# Side-chain swaps in a minibinder against a Gimesia DUF2247 protein

The starting design is a helical minibinder of 65 residues, and the prediction cannot settle on how it sits against its target, a DUF2247 family protein from Gimesia. All structures and binding outcomes here are computed by a model, not measured.

The target, possibly one domain of the protein: MLKVPSKFLTRLREPVDWSDLKYAYDNQLVDGQAVIDHACHILSESGRDNDDVLAIASARETDELKPLIDRVVGSLEHSNEHSLKWALILAAFISEADVPDKLEAIEDVYSSFDYPEELAQFVCYMPMNGPDLGSKEANENRMLESLRMLAAEIVASE

The starting binder: SKIEELIEKIKEVLRDSGSGDKEIKELEEDPKEILKKYKRFVENNESYVEQYEKLREVKEMFKEL

Backbone model:
């Protein structure tokens, strides 16, 4: 599974909170460096108002981050709302990422996140959403354009 | 068999998709993963499945297994 860097997360139209980051870290959607970088970003934007966020920002990637993250969040449970949110974030990240087969990557997200209907249009075992353009590549390019349009709703342009 | 009939129906859906050649080949060689994906798909995407008669048929065929 691709891992989302903090630089991408800061561009999301719906910002991630610490509950979202805990879910992502626990599910290997972000690495420790992304969590540290995001703590640094939060402090630079809002100033220092939470010693637990500062502890994360001061940590090293090799440190055990989970206890620090848990202190910021408390004992929140994972929910289907986090699952769908992260499936959409990953789809938007794949749209921008330099990956060799974006539709295959989207299909992996679709199955890994329990088949959310919001991604059904991008998977090849669905009926075609438009007229057959006469080649696999033309039909896939239309799906990739739709993916870019979805991503634009989720993430702001650089 | 019922499973063979289900596989053939899923192939029909994949042919209609215009992009399903890889999955058709996988169904012919080792269907387990594709069958599992379709089972989860038809269970979790009811609104989408209701729009397409062949997918409704696949859903009903899974229930008969």
């Amino acid at each position: 599974m691709l891992k989302v860097p903090s630089k991408f997360l800061t561009r999301l139209r719906e910002p991630v909170d610490w509950s979202d980051l805990k879910y992502a870290y626990d599910n290997q959607l972000v690495d420790g460096q992304a969590v540290i970088d995001h703590a640094c970003h939060i402090l630079s934007e809002s100033g220092r108002d939470n010693d637990d966020v500062l502890a994360i920002a001061s940590a090293r990637e090799t440190d055990e981050l989970k206890p620090l993250i848990d202190r910021v969040v408390g004992s929140l449970e994972h929910s289907n709302e986090h699952s769908l949110k992260w499936a959409l974030i990953l789809a938007a990240f794949i749209s921008e990422a330099d990956v060799p087969d974006k539709l295959e990557a989207i299909e992996d997200v679709y199955s890994s996140f329990d088949y959310p209907e919001e991604l059904a249009q991008f998977v090849c075992y669905m009926p075609m959403n438009g007229p057959d353009l006469g080649s696999k590549e033309a039909n896939e390019n239309r799906m990739l354009e739709s993916l870019r349009m979805l991503a634009a709703e989720i993430v702001a342009s650089e | 068999s019922k499973i063979e009939e289900l596989i053939e129906k899923i192939k029909e859906v994949l042919r209609d998709s215009g992009s399903g050649d890889k999955e058709i080949k996988e169904l012919e060689e080792d269907p387990k993963e594709i069958l599992k994906k379709y089972k989860r798909f038809v269970e979790n995407n009811e609104s989408y499945v209701e729009q397409y008669e062949k997918l409704r048929e696949v859903k009903e065929m899974f229930k008969e297994l």

Each candidate makes its swaps in the running best, which is at first this starting binder.

## Candidate 1: p.Asn45Leu

Does p.Asn45Leu disrupt the binder's association with the target?

Result: Yes, predicted association is disrupted, and the starting design stays. The swap replaces a polar amide in a binder loop with a hydrocarbon. Neither version docks reliably, so contacts cannot explain the loss.

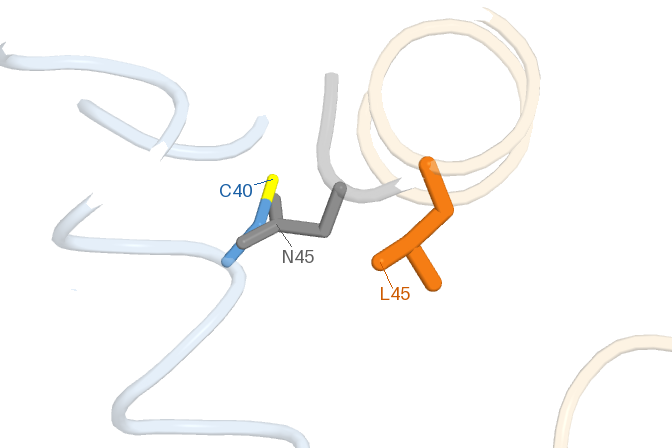
The p.Asn45Leu site, with the old binder laid onto the new pose, shows the old side chain in gray, the new in orange and target Cys40 in blue. Only one of the repeated predictions is pictured each time, with dashes for its possible hydrogen bonds; a bond that most other predictions lack is treated as absent in the text.

## Candidate 2: p.Ser17Asn

Does p.Ser17Asn lose or gain affinity relative to the running best?

Result: Neither gain nor loss is predicted, so Ser17 stays in the binder. One small polar residue replaces another in helix 1, and the placement remains uncertain.

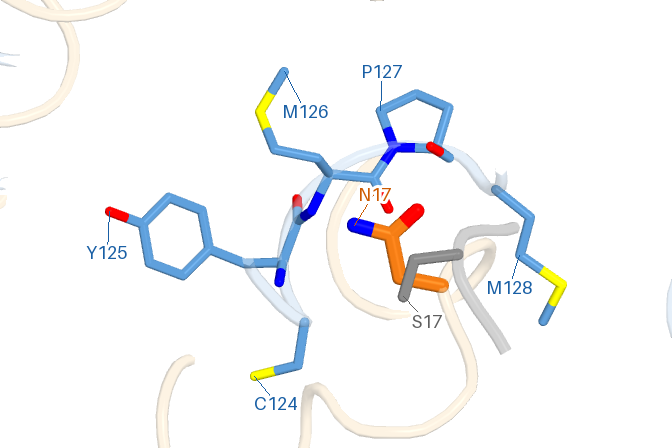
The p.Ser17Asn swap is shown with target residues Cys124 through Met128.

## Candidate 3: p.Glu23Gln

Is this binder improved by p.Glu23Gln?

Result: It appears so in the model, and this becomes the running best. The binder now takes a definite position, with its Gln23, in helix 2, hydrogen-bonding to target Glu107 and resting against target Cys124. Glutamate would probably repel Glu107, whereas the similarly sized amide is neutral and can donate a hydrogen bond.

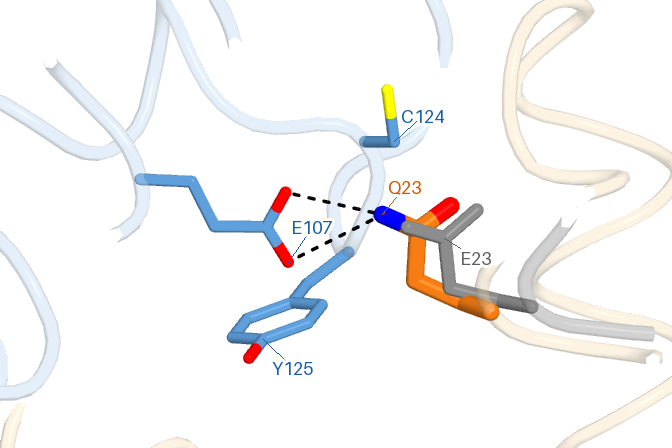
The p.Glu23Gln swap is shown with target Glu107, Cys124 and Tyr125.

## Candidate 4: p.Glu46Pro + p.Tyr48Ser

Does p.Glu46Pro + p.Tyr48Ser disrupt association?

Result: No, predicted association is greatly promoted, and both helix 4 swaps carry forward. Binder position 46 only grazes target Glu117, before and after. Binder Ser48 gives up the tyrosine's packing against target Glu117, Ala120 and Met126, but keeps the backbone hydrogen bond to Glu117 and adds one from its side chain. Binder Val13, Leu14 and Asp16 also settle against target Met126, Cys124 and Pro127, respectively.

Removing an acid near Glu117 may help, as may a smaller residue that lets the binder seat closer. Neither swap can be credited alone.

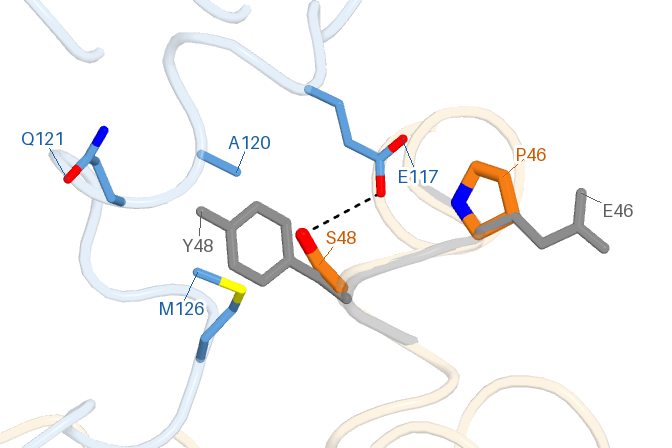
The p.Glu46Pro + p.Tyr48Ser swaps appear with target Glu117, Ala120, Gln121 and Met126.

## Candidate 5: p.Gln23Glu

Would you expect p.Gln23Glu to lose or gain affinity?

Result: It loses a great deal of predicted affinity and is dropped. The hydrogen bond to target Glu107 and the contact with target Cys124 disappear, along with any reliable docking. This reversal supports the inference that an acid here repels Glu107.

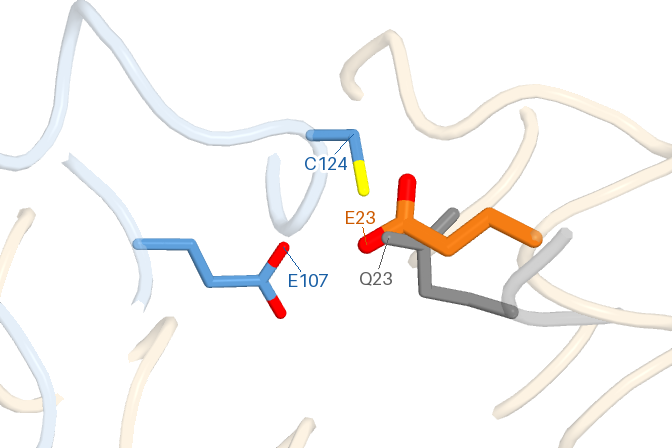
The p.Gln23Glu variant is laid onto the earlier pose beside target Glu107 and Cys124.

## Candidate 6: p.Val13Met + p.Arg40Gln + p.Tyr52Gln

Is the binder improved by p.Val13Met + p.Arg40Gln + p.Tyr52Gln?

Result: It appears not; modelled binding worsens sharply, and the running best stands. Beforehand, binder Val13 in helix 1 and Tyr52 in a loop cover target Met126 and Pro127. Binder Arg40, in helix 3, forms a salt bridge with target Asp114 and leans on target Tyr115. Afterward, no dependable pose remains. Losing the charge pair or disturbing the nonpolar cover could each be responsible.

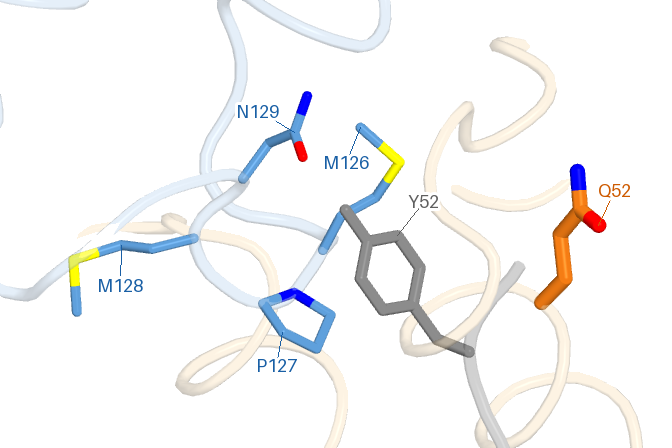
The p.Tyr52Gln swap, laid onto the earlier pose, appears with target Met126 through Asn129.

## Candidate 7: p.Phe41Trp

Does p.Phe41Trp disrupt association with the target?

Result: Yes, computed association is severely disrupted, so the binder keeps Phe41. This helix 3 ring nestles against target Tyr110, Tyr125 and Met126. Tryptophan retains those contacts, reaches target Tyr115 and hydrogen-bonds to Tyr110. Elsewhere, however, binder Ser17 loses its hydrogen bond to the target's Cys124 backbone, and binder Ser48 loses its bonds to target Glu117. The larger ring plausibly pushes the surrounding interface out of register.

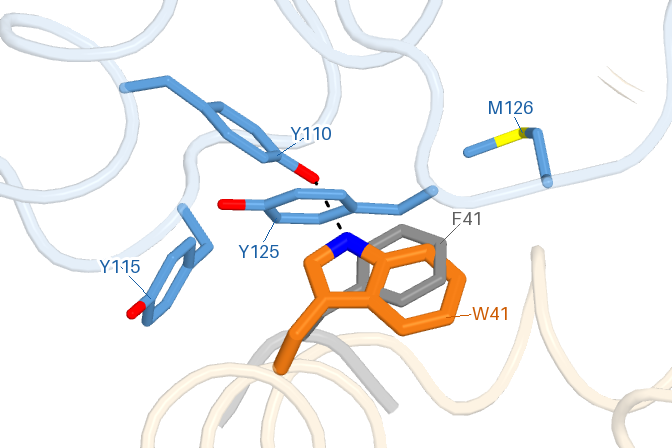
The p.Phe41Trp swap is shown with target Tyr110, Tyr115, Tyr125 and Met126.

## Candidate 8: p.Ile34Phe

Can you tell whether p.Ile34Phe loses or gains affinity?

Result: It gains predicted affinity and becomes the running best. In binder helix 3, isoleucine makes no lasting target contact, whereas phenylalanine reaches target Tyr125. Binder Leu14 and Gln23 also shift from target Cys124 onto Tyr125. Better burial of that ring seems to outweigh a new liability, the approach of binder Glu26 to the likewise negative target Glu107.

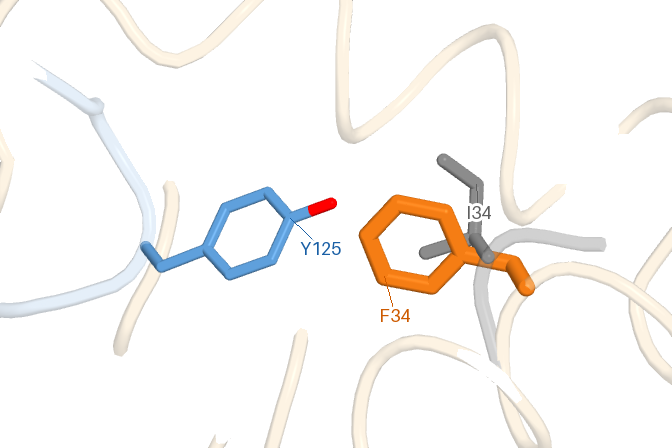
The p.Ile34Phe swap appears beside target Tyr125.

## Candidate 9: p.Ser48Asn + p.Gln51Lys + p.Tyr52Phe

Is this binder improved by p.Ser48Asn + p.Gln51Lys + p.Tyr52Phe?

Result: It appears so; predicted binding improves, and all three carry forward. Binder Asn48 keeps serine's hydrogen bonds to target Glu117 and its contact with target Met126, and now also lies against Glu117. Binder position 51, in helix 4, loses a faint touch on target Asn129. Binder Phe52 still covers target Met126 and Pro127, without tyrosine's hydrogen bond to the Pro127 backbone. The hydroxyl therefore looks dispensable here, though the gain cannot be assigned to one swap.

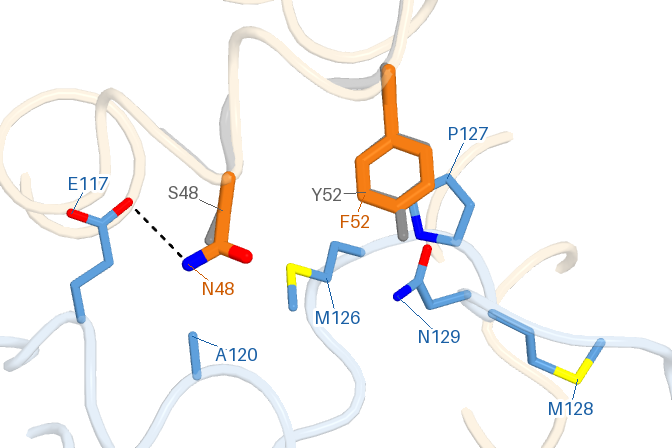
The p.Ser48Asn + p.Tyr52Phe swaps appear with target Glu117, Ala120 and Met126 through Asn129.

## Candidate 10: p.Phe34Leu + p.Arg40Phe + p.Phe41Tyr

Does p.Phe34Leu + p.Arg40Phe + p.Phe41Tyr disrupt association?

Result: Yes, predicted association suffers badly, and none is kept. In the running best, these helix 3 residues together engage target Tyr110, Asp114, Tyr115 and Tyr125; the variant cannot be placed with confidence. Phenylalanine cannot replace arginine's salt bridge, and a hydroxyl at binder position 41 may crowd the target's tyrosines, but the effects are not separated.

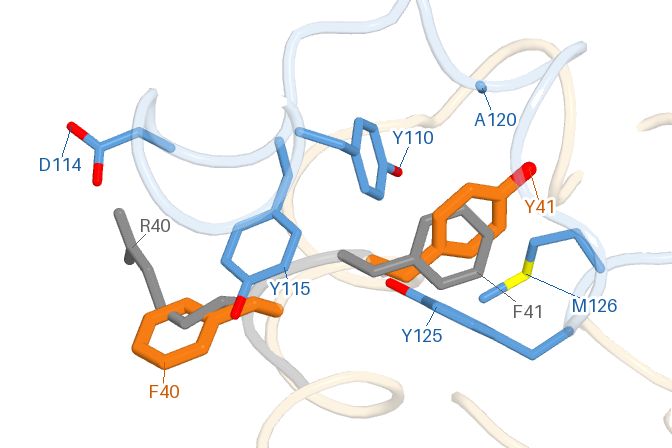
The p.Arg40Phe + p.Phe41Tyr swaps are shown with target Tyr110, Asp114, Tyr115 and Tyr125.

## Candidate 11: p.Lys37Leu + p.Arg40Asn + p.Phe41Trp

Does p.Lys37Leu + p.Arg40Asn + p.Phe41Trp lose or gain affinity?

Result: It loses heavily in computed affinity and is set aside. Binder Lys37, in helix 3, only brushes target Tyr115 and Tyr125 beforehand, and the variant has no settled pose. Likelier causes are the lost salt bridge to target Asp114 and the tryptophan, already unfavorable alone in an earlier background.

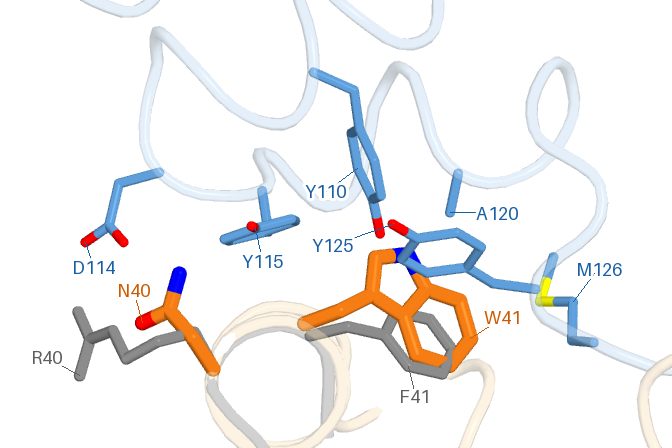
The p.Arg40Asn + p.Phe41Trp swaps, laid onto the earlier pose, appear with target Tyr110, Asp114, Tyr115 and Tyr125.

## Candidate 12: p.Glu26His + p.Asn45Tyr

Is the binder improved by p.Glu26His + p.Asn45Tyr?

Result: It appears not; predicted binding becomes far worse, and both are dropped. Binder His26, in helix 2, removes the like-charge pairing with target Glu107 but hardly reaches it or target Glu104. Binder Tyr45 preserves asparagine's hydrogen bonds to target Tyr110 and the Tyr115 backbone, and adds contacts that include target Pro116 and Ala120.

Meanwhile, binder Asn44 and Ser47 lose hydrogen bonds to target Asp114 and Glu117, and binder Phe41 slips from target Tyr115 to Met126. The bulky tyrosine may displace its neighbors, though histidine could share the blame.

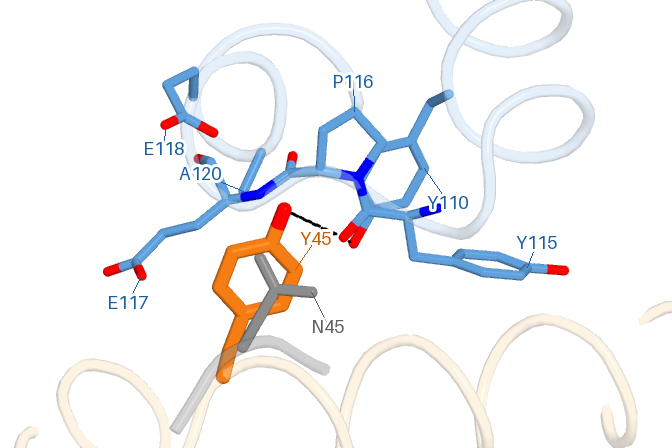
The p.Asn45Tyr swap is shown with target Tyr110, Tyr115 through Glu118, and Ala120.

## Candidate 13: p.Phe34Leu

Does p.Phe34Leu by itself disrupt association?

Result: No, modelled association is essentially unaffected, and the binder keeps Phe34. Leucine also reaches target Tyr125. Binder Leu14 and Gln23 return to target Cys124 and binder Ser17 regains its bond there, while binder Lys22 loses a salt bridge to target Glu104. Reach may matter more than aromaticity, with isoleucine's branching less suitable. The loss in candidate 10 thus probably involves its other swaps.

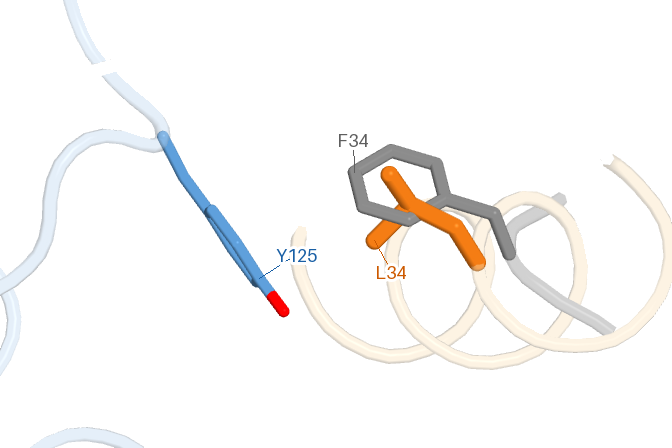
The p.Phe34Leu swap appears beside target Tyr125.

## Candidate 14: p.Phe41Ser

Would you say p.Phe41Ser loses or gains affinity?

Result: It loses much of its predicted affinity and is not kept. Serine hydrogen-bonds to target Tyr110 and still touches it and target Tyr115, but no longer reaches target Tyr125. Binder Asn45 loses its bond to the target's Tyr115 backbone, and binder Asn48 its bonds to target Glu117. Since tryptophan also fares poorly, this site seems to suit a nonpolar group of phenylalanine's size.

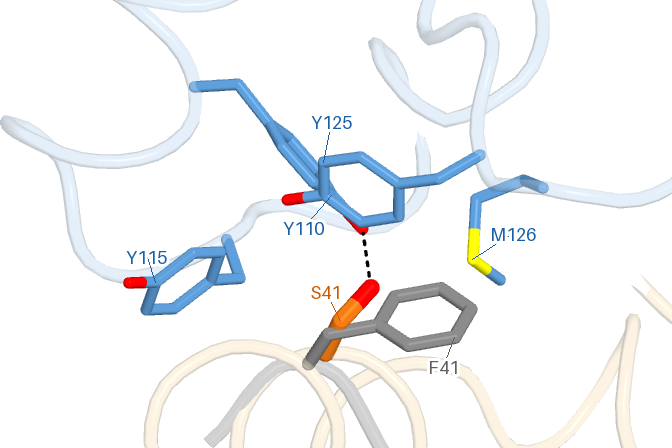
The p.Phe41Ser swap is shown with target Tyr110, Tyr115, Tyr125 and Met126.

## Candidate 15: p.Asn45Asp + p.Asn48Asp + p.Leu55Arg

Is this binder improved by p.Asn45Asp + p.Asn48Asp + p.Leu55Arg?

Result: It appears not; computed binding worsens greatly, and the running best holds. Both binder asparagines lie against target Glu117, and binder Leu55, in helix 5, covers target Met126 and Pro127. The variant finds no convincing placement. Plausibly, the aspartates exchange hydrogen-bond donors for repulsive charges, while arginine brings a charge to a nonpolar patch.

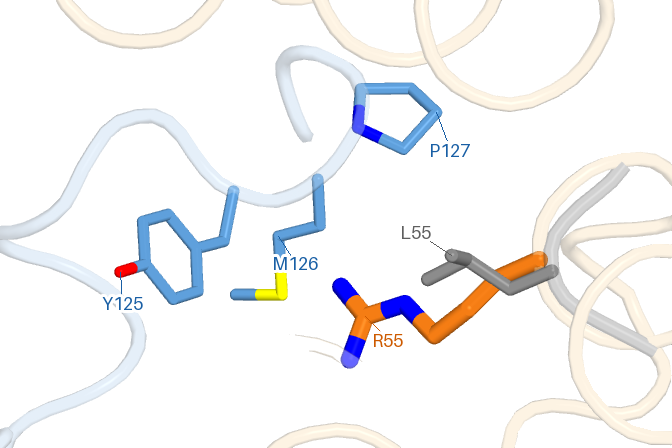
The p.Leu55Arg swap, laid onto the earlier pose, appears with target Tyr125, Met126 and Pro127.

## Candidate 16: p.Ser19Gly + p.Lys22Ala + p.Phe52Gln

Does p.Ser19Gly + p.Lys22Ala + p.Phe52Gln disrupt association?

Result: Yes, predicted association is strongly disrupted, and the swaps are discarded. In a binder loop, Gly19 loses serine's hydrogen bond to target Glu140 and merely skims target Cys124 and Lys136. Binder Ala22, in helix 2, gives up the salt bridge to target Glu104. Binder Gln52 keeps target Pro127 and bonds to target Asn129 but leaves target Met126, and binder Asn48 loses its side-chain bond to target Glu117. Any of these losses could contribute.

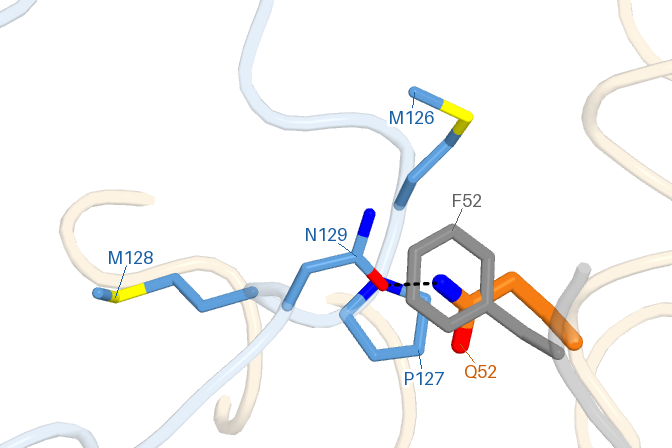
The p.Phe52Gln swap is shown with target Met126 through Asn129.

## What this target wants from a binder

The overall best is candidate 9, predicted to bind far better than the start, with a confidently modelled interface. It carries p.Glu23Gln + p.Ile34Phe + p.Glu46Pro + p.Tyr48Asn + p.Gln51Lys + p.Tyr52Phe.

Its sequence: SKIEELIEKIKEVLRDSGSGDKQIKELEEDPKEFLKKYKRFVENNPSNVEKFEKLREVKEMFKEL

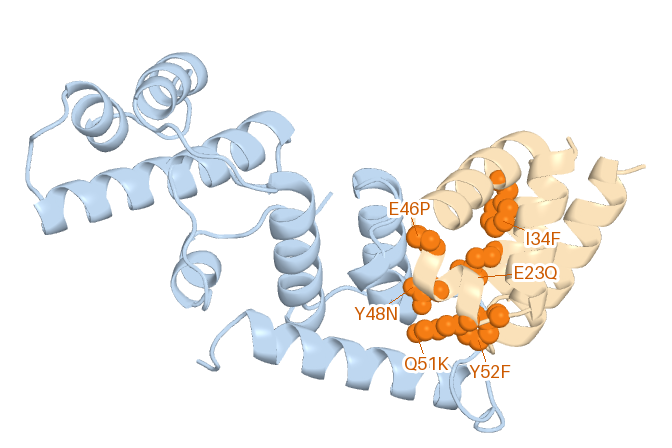
The final complex shows the target in pale blue and the binder in pale orange, with side chains that differ from the start as orange spheres.

The predictions favor a nonpolar center: binder Phe41 among target Tyr110, Tyr115 and Tyr125, with phenylalanine or leucine at binder position 34. Binder Val13, Phe52 and Leu55 cover target Met126 and Pro127, although these positions are tested only in combination.

Around that center, they favor partners for the target's acids. The clearest is a neutral amide at binder position 23, facing target Glu107. Grouped swaps also suggest keeping compact, neutral hydrogen-bond donors at binder positions 45 and 48 near target Glu117, and binder Arg40, Lys22 and Ser19 opposite target Asp114, Glu104 and Glu140, respectively.

They disfavor acids at binder positions 23, 45 and 48, polar replacements over the nonpolar patch, a much larger or smaller residue at binder position 41, and bulk that wins local contacts at the cost of neighboring hydrogen bonds.